# Fitting a nanobody to TerB

The starting design is a nanobody that lies with its CDR loops and one framework face against helices and loops of TerB, a tellurite resistance protein from Hyphomicrobiales. Every structure and outcome here is a computed prediction, not a measurement.

Target, possibly a single domain: MGFAVEKSRTIISAMILGRKVTAQDVAWLRREVFADGEVTRESAEELFAVVRAGMSNAPEWTELFVELITDYVVWQSRPTGVVTDEEAEWLIGRADECKSLDALAALVNVLAEAHRAPQWFVTAVRARALQWPGVEAALRARA

Starting nanobody: QVQLQESGGGLVQAGGSLRLSCAASGNTFSLLMMGWYRQAPGKEREFVAAIKSNGRTYYADSVKGRFTISRDNAKNTVYLQMNSLKPEDTAVYYCASLKYGYWGQGTQVTVSS

This is the structural model for those sequences.
């Protein structure tokens, strides 16, 4: 029986229902849910559901979200360090559902950490960043 | 700005070991995600290993179990311990700062049979 899984579902459900994510929530998630760093597709879906709720969450939430999505897509999926077509399609789809800078930050960071990604994915991420001037400036500074 | 300098490459017999070092100069080494990449003649550069600022490590399948990446933040240095070396490991090895695009000059590793 997973006590951490049960408590995680309670906290995540509250965030999905519109409760803001605090820095204390993030610290708890890092310590109790993601201590080993493993991110499943199921967990990644829940993380996106929190972002879709549209709350003004703590900056620590953005950091955790971006880190975990990137770990799932780039480092824990095979081949290691590569964004596959399948994962890119999933990621773009989830990001488009969110209308959120958090989701766009995850897309940008996935490109930054991966050593290979489909060209169509690179183009898609850049097109979305151009529609958000603050993110476009950040992307130019990184290039 | 970060400057990276690899060392420790050389010629070694198959089955042998080498330890590569990557010295970083500049700011905020402890915040960097660092990696090792390699490139054999006529091939694309490929991922070998990465280490995050929090200490988590990732490896290419071809080296998992034989290579170990580590970091010493006090010395601003990343290491790659390479054991059970094979001729297929022959390449120029590059240290890199992921996300920021800083690359070292590379160090040659040659594994003879």
């Amino acid at each position: 029986m997973g006590f951490a899984v049960e408590k995680s579902r309670t906290i995540i459900s509250a965030m999905i229902l519109g409760r803001k994510v605090t820095a204390q929530d993030v610290a708890w998630l890092r310590r109790e849910v993601f201590a080993d760093g493993e991110v499943t597709r199921e967990s990644a879906e829940e993380l996106f559901a929190v972002v879709r709720a549209g709350m003004s969450n703590a900056p620590e939430w953005t950091e955790l979200f971006v880190e975990l999505i990137t770990d799932y897509v780039v480092w824990q999926s095979r081949p290691t360090g590569v964004v596959t077509d399948e994962e890119a399609e999933w990621l773009i789809g989830r990001a488009d559902e969110c209308k959120s800078l958090d989701a766009l930050a995850a897309l940008v960071n996935v490109l930054a950490e991966a050593h290979r990604a489909p060209q169509w994915f690179v183009t898609a991420v850049r097109a979305r960043a151009l529609q958000w001037p603050g993110v476009e400036a950040a992307l130019r500074a990184r290039a | 700005q970060v400057q990276l300098q690899e060392s420790g490459g050389g010629l070694v017999q198959a089955g042998g070991s080498l330890r590569l070092s990557c010295a970083a100069s500049g700011n905020t080494f402890s915040l960097l995600m660092m990696g090792w990449y390699r490139q054999a003649p006529g091939k694309e550069r490929e991922f070998v290993a990465a280490i995050k600022s929090n200490g988590r490590t990732y490896y290419a399948d071809s080296v998992k179990g034989r290579f170990t990446i580590s970091r010493d933040n006090a010395k601003n240095t990343v290491y790659l311990q390479m054991n059970s070396l094979k001729p297929e490991d022959t390449a120029v090895y590059y240290c890199a700062s992921l996300k920021y695009g800083y690359w070292g000059q590379g160090t040659q590793v040659t594994v003879s049979s």

Numbering is sequential along each chain, not by an antibody scheme. The nanobody's M33, F47, A50, Y58 and L98 gather around the target's helical W75. Its K52, D61 and K99 form salt bridges with the target's D71, R78 and E113, respectively.

Changes always name nanobody residues, and their contact partners belong to the target. Each trial builds on the current lead, initially the starting design.

## Trial 1

In CDR2, K52 pairs with D71, R56 hydrogen-bonds to the D36 backbone, and Y58 rests on W75. In CDR3, K99 pairs with E113. Is K52->E/R56->I/Y58->L/K99->A predicted to gain affinity?

No, predicted affinity drops sharply, and no reliable pose emerges. Removing both lysines and placing an acid near D71 probably spoils the charge match.

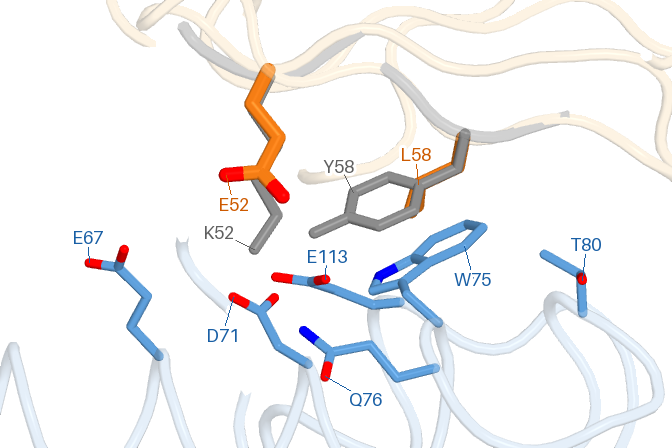
Y58->L and K52->E overlaid on the earlier pose near the target's D71 and W75, with old side chains gray, new ones orange and target residues blue. In every panel, a dashed line is a polar contact in that particular model; only those that persist from model to model count as bonds in the text.

## Trial 2

R56 lies along the D36–G37 loop, and CDR3's L98 touches W75. Does predicted binding rise after R56->S/L98->G?

No, it falls steeply, leaving the placement uncertain. Serine has little reach and glycine has no side chain, so both patches probably lose cover.

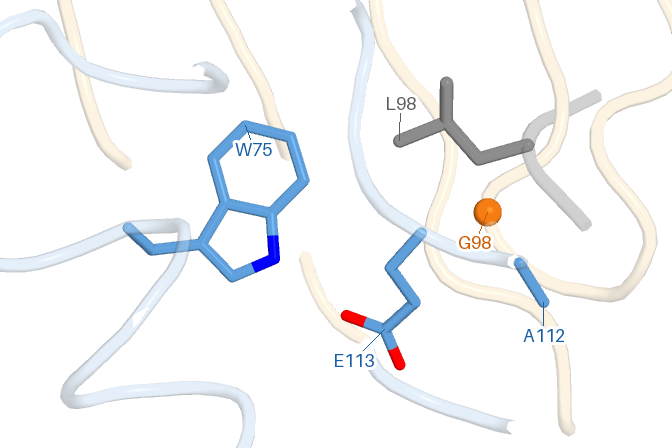
L98->G beside the target's W75, A112 and E113.

## Trial 3

CDR1's M33 joins Y58 and L98 against W75, while R56 meets the D36 loop. Is M33->K/R56->T/Y58->F/L98->D expected to outperform the current lead?

No, it is predicted to underperform badly, with no convincing pose. Putting charges beside the tryptophan's largely nonpolar ring is a plausible cost.

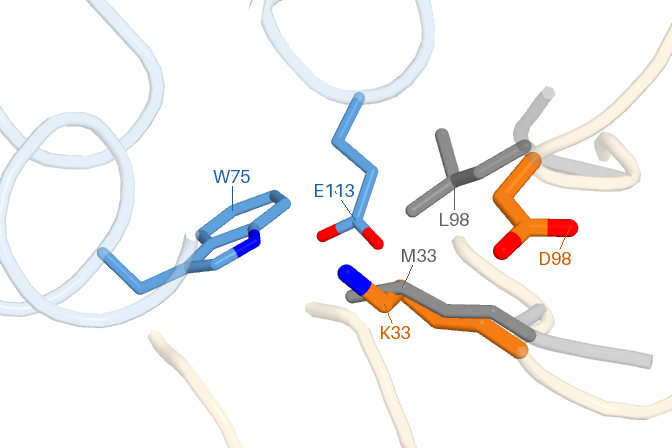
M33->K and L98->D overlaid on the earlier pose near the target's W75 and E113.

## Trial 4

CDR2's N54 only grazes E67, whereas K99 hydrogen-bonds to N109 and pairs with E113. In predicted binding, is N54->S/K99->F an improvement or a regression?

A large regression, with no dependable pose. Phenylalanine can supply neither of the lysine's polar interactions, which may explain it.

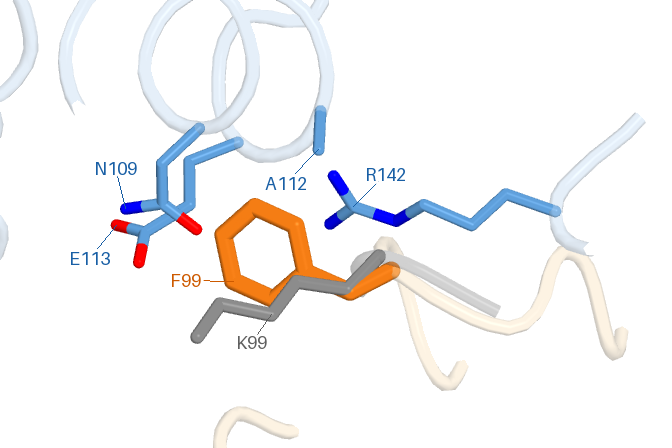
K99->F overlaid on the earlier pose near the target's N109, A112 and E113.

## Trial 5

N54 sits at the edge of E67, and R56 contacts D36 and G37. Does N54->R/R56->M raise predicted affinity?

Yes, and this becomes the current lead. R54 forms a salt bridge with E67 and lies against R30 despite their like charges. M56 gives up the backbone hydrogen bond but still covers G37. The new bridge plausibly outweighs that loss.

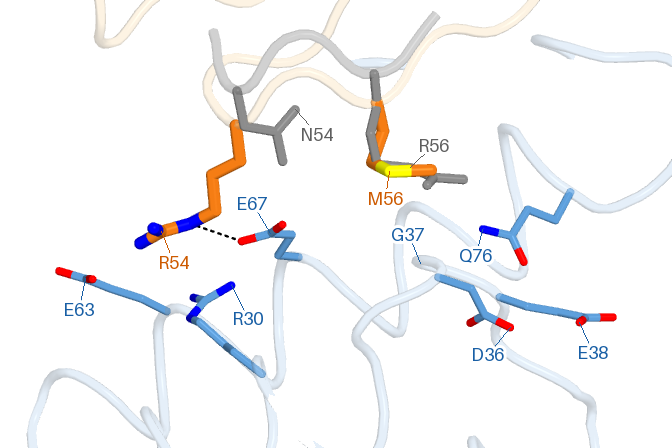
R56->M and N54->R near the target's R30, D36, G37 and E67.

## Trial 6

R54 now pairs with E67, and M56 covers G37. Does computed binding rise after R54->G/M56->R?

No, it falls a long way. G54 makes no lasting contact, and the framework's F47 leaves H115. Yet R56 bridges to both E67 and D71, and Y58 gains a hydrogen bond to D71. These gains evidently do not compensate, perhaps because the arginine's position matters as much as its charge.

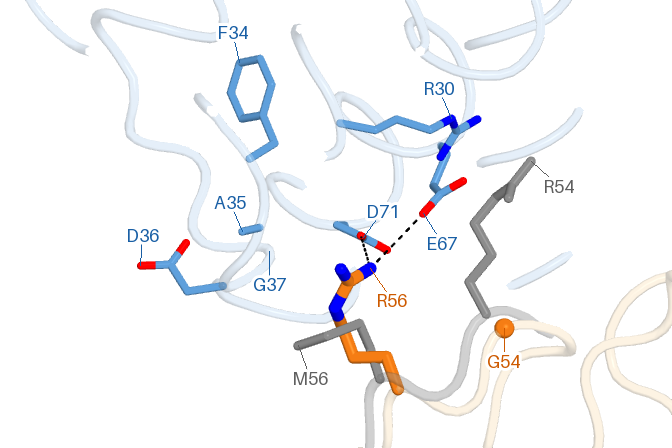
M56->R and R54->G near the target's G37, E67 and D71.

## Trial 7

The same pair, R54 at E67 and M56 at G37, can be made short and polar. Is R54->N/M56->N predicted to beat the current lead?

No, it trails far behind and finds no settled pose. Asparagine cannot form the salt bridge and probably covers the loop less well than methionine.

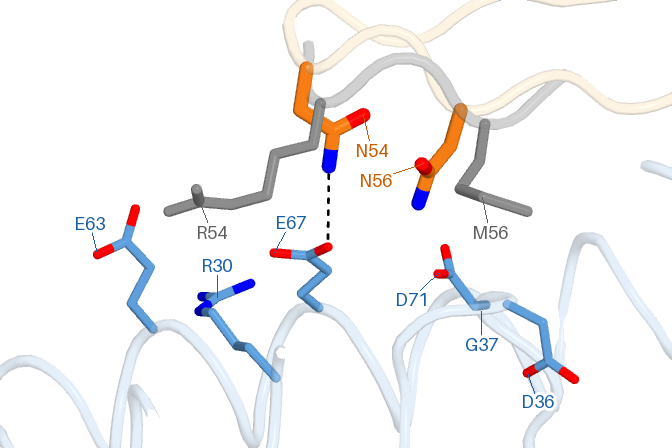
R54->N and M56->N near the target's G37 and E67.

## Trial 8

K52 bridges to D71 and E113, and R54 to E67. Is K52->T/R54->F a predicted improvement or a regression?

A severe regression, and the model cannot place the nanobody reliably. The likely cause is that CDR2 loses both positive partners for these acids.

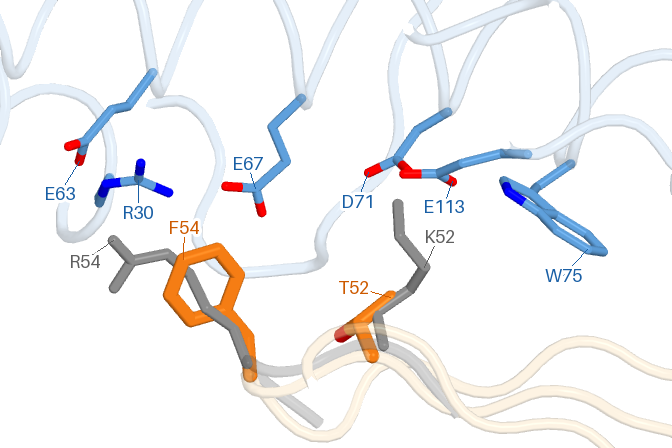
R54->F and K52->T overlaid on the earlier pose near the target's E67, D71 and E113.

## Trial 9

CDR2's S53 and CDR3's G101 make no persistent contact. Y58 touches W75 and hydrogen-bonds to Q76, while L98 skims the stretch from A112 to H115. Is S53->R/Y58->F/L98->I/G101->R expected to gain affinity?

Yes, predicted affinity improves, and all these changes carry forward. I98 fits against W75 and E113, and R101 hydrogen-bonds to the L111 and A114 backbone. F58 keeps W75 without the Q76 bond, R53 stays free, and K52 trades E113 for E67. The CDR3 contacts may drive the gain, though no change is tested alone.

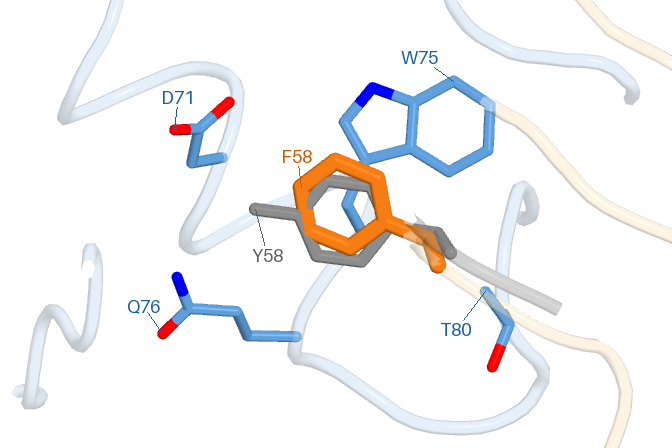
Y58->F beside the target's W75 and Q76.

## Trial 10

In this lead, K52 pairs with E67 and D71, and R54 sits near the like-charged R30. Does predicted binding rise after K52->W/R54->F?

No, it plunges, and no trustworthy pose remains. Bulky, neutral rings probably suit this acidic helix face poorly.

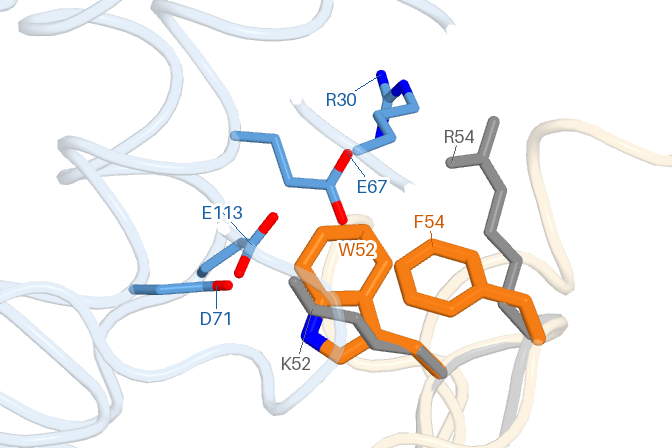
K52->W and R54->F overlaid on the earlier pose near the target's R30, E67 and D71.

## Trial 11

CDR2's Y59 brushes T80, and I98 contacts W75 and E113. Should Y59->V/I98->L outperform the current lead in the prediction?

No, it underperforms by a wide margin. V59 loses touch with T80, and L98 keeps only W75. These small differences do not readily explain so large a drop.

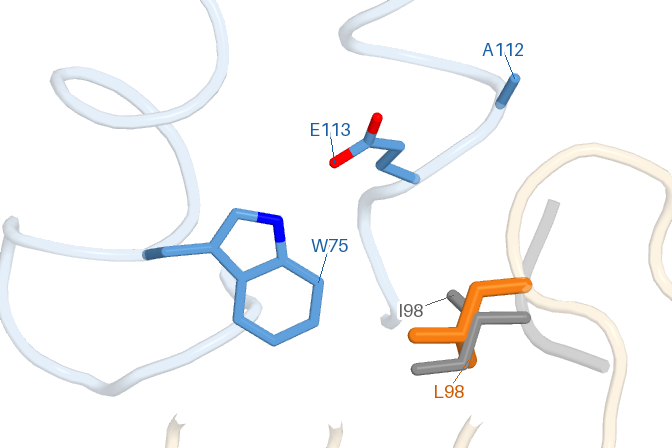
I98->L beside the target's W75 and E113.

## Trial 12

CDR1's F29 rests against R142 and A143, and R54 is near R30. For computed binding, is F29->Y/R54->I an improvement or a regression?

A regression. Neither new residue holds a contact. Any relief from repulsion with R30 seems too little to offset losing the F29 contacts and a positive charge near E67.

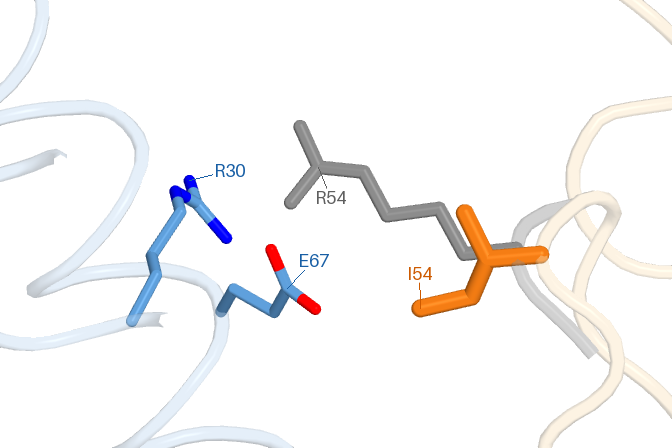
R54->I near the target's R30 and E67.

## Trial 13

F29 meets R142 and A143, F58 covers W75, Y59 grazes T80, and R101 bonds to the L111 and A114 backbone. Does F29->E/F58->G/Y59->M/R101->K increase predicted affinity?

No, it greatly reduces it. E29 detaches, while G58, M59 and K101 make only glancing contacts. I98 also leaves W75. Uncovering the tryptophan and losing the backbone bonds probably outweigh regained contacts such as F47 with H115.

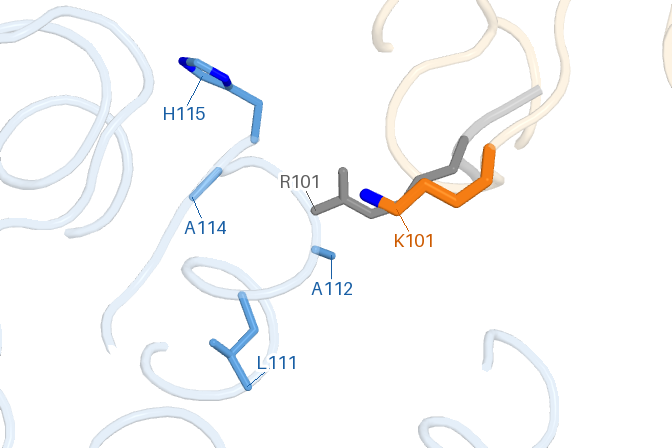
R101->K near the target's L111 and A114.

## Trial 14

M33 and F58 both lie against W75. Does modelled binding rise after M33->S/F58->Y?

Yes, it rises, giving a new lead. S33 makes no steady contact, but Y58 keeps W75 and restores the hydrogen bond to Q76. K52 now touches W75 and swaps E67 for E113, while M56 reaches D36. K99 loses its E113 bridge, and R101 its L111 bond. The smaller serine may give K52 room, although the tyrosine hydroxyl could equally account for the gain.

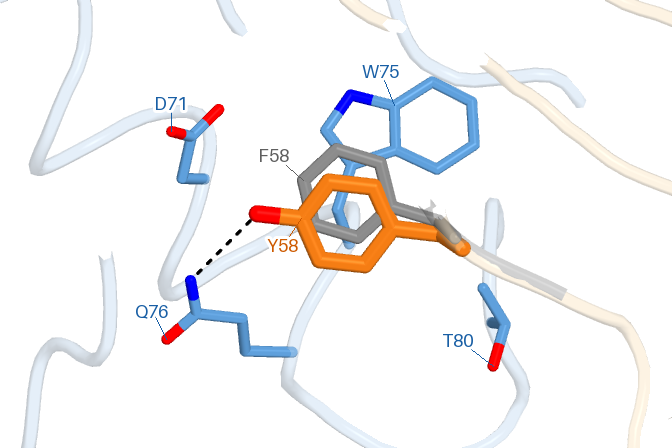
F58->Y beside the target's W75 and Q76.

## Trial 15

R54 pairs with E67 and lies against R30, while K99 contacts N109 and A112. Is R54->K/K99->R predicted to do better than the current lead?

No, it does worse, although both charges are preserved. K54 keeps the salt bridge but no longer rests on R30. R99 keeps both contacts but approaches the positive R142, and M56 leaves its loop. Side-chain shape therefore seems to matter alongside charge.

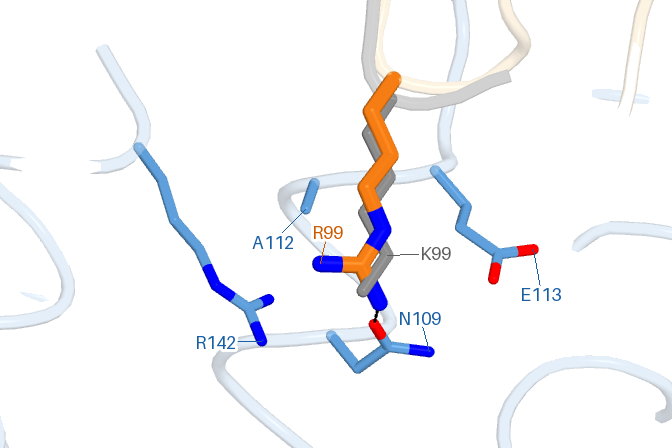
K99->R near the target's N109, A112 and R142.

## Trial 16

K52 bridges to D71 and E113, Y58 and I98 flank W75, and K99 bonds to N109. Is K52->H/Y58->K/I98->L/K99->Y a predicted improvement or a regression?

A major regression, in a different pose. H52 hydrogen-bonds to D71, K58 reaches H115 and the E113 backbone, L98 leaves W75, and Y99 lies against N109 and L139. The new contacts apparently cannot replace K52's salt bridges and the original fit around W75.

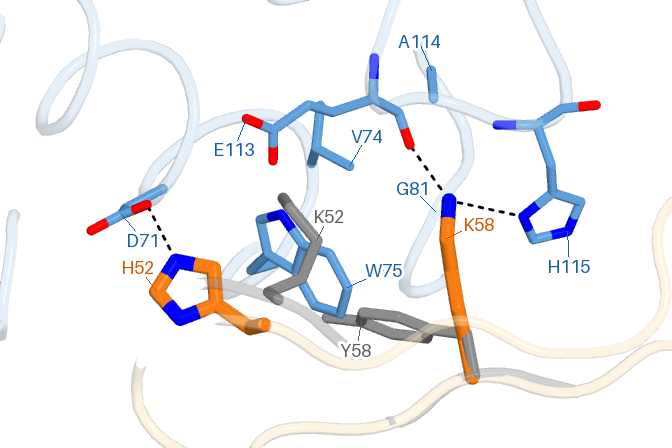
Y58->K and K52->H near the target's D71, W75 and H115, with the old binder overlaid on the new pose.

## Trial 17

R54 pairs with E67, Y58 hydrogen-bonds to Q76, Y59's backbone bonds to T80, and CDR3's Y100 has no stable partner. Is R54->L/Y58->F/Y59->F/Y100->M expected to gain affinity?

No, predicted affinity falls sharply. L54, F59 and M100 only skim the target, and F58 keeps its packing without the hydrogen bond. Framework R45 also loses a backbone bond to H115. Since F58 appeared in an earlier lead, the combined loss of polar contacts is a likelier cause than that change alone.

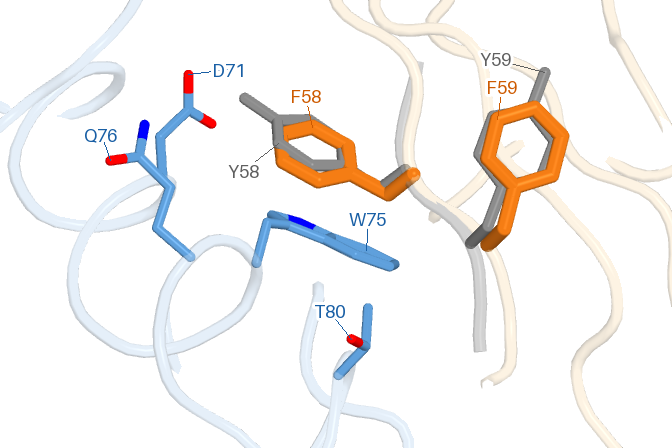
Y58->F and Y59->F near the target's W75, Q76 and T80.

## What the target wants

The best design comes from trial 14 and carries M33->S/S53->R/N54->R/R56->M/L98->I/G101->R. It is predicted to bind far better than the start, with a confidently modelled interface.

Final nanobody: QVQLQESGGGLVQAGGSLRLSCAASGNTFSLLSMGWYRQAPGKEREFVAAIKRRGMTYYADSVKGRFTISRDNAKNTVYLQMNSLKPEDTAVYYCASIKYRYWGQGTQVTVSS

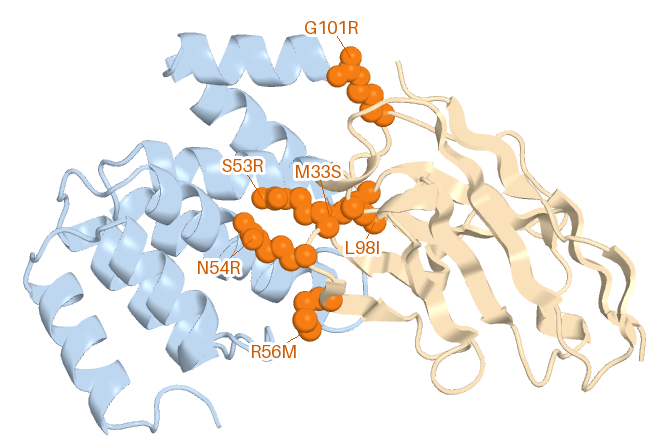
The final complex, with the target pale blue, the nanobody pale orange and side chains that differ from the start as orange spheres.

The predictions favor nonpolar cover for the target's W75, supplied by the nanobody's F47, A50, Y58 and I98, with Y58 also hydrogen-bonding to Q76. Around this center they favor lysine at 52 for D71 and E113, arginine at 54 for E67, methionine at 56 for the D36–G37 loop, and lysine at 99 for N109. The framework, never varied, adds Y37 and F47 against H115, with salt bridges from E44 to R116 and from D61 to R78.

The predictions disfavor replacing K52, R54, Y59 or K99, putting short polar residues at 56, losing the aromatic ring at 58, and placing glycine or an acid at 98. Every trial combines several changes, so these preferences remain inferences about individual positions.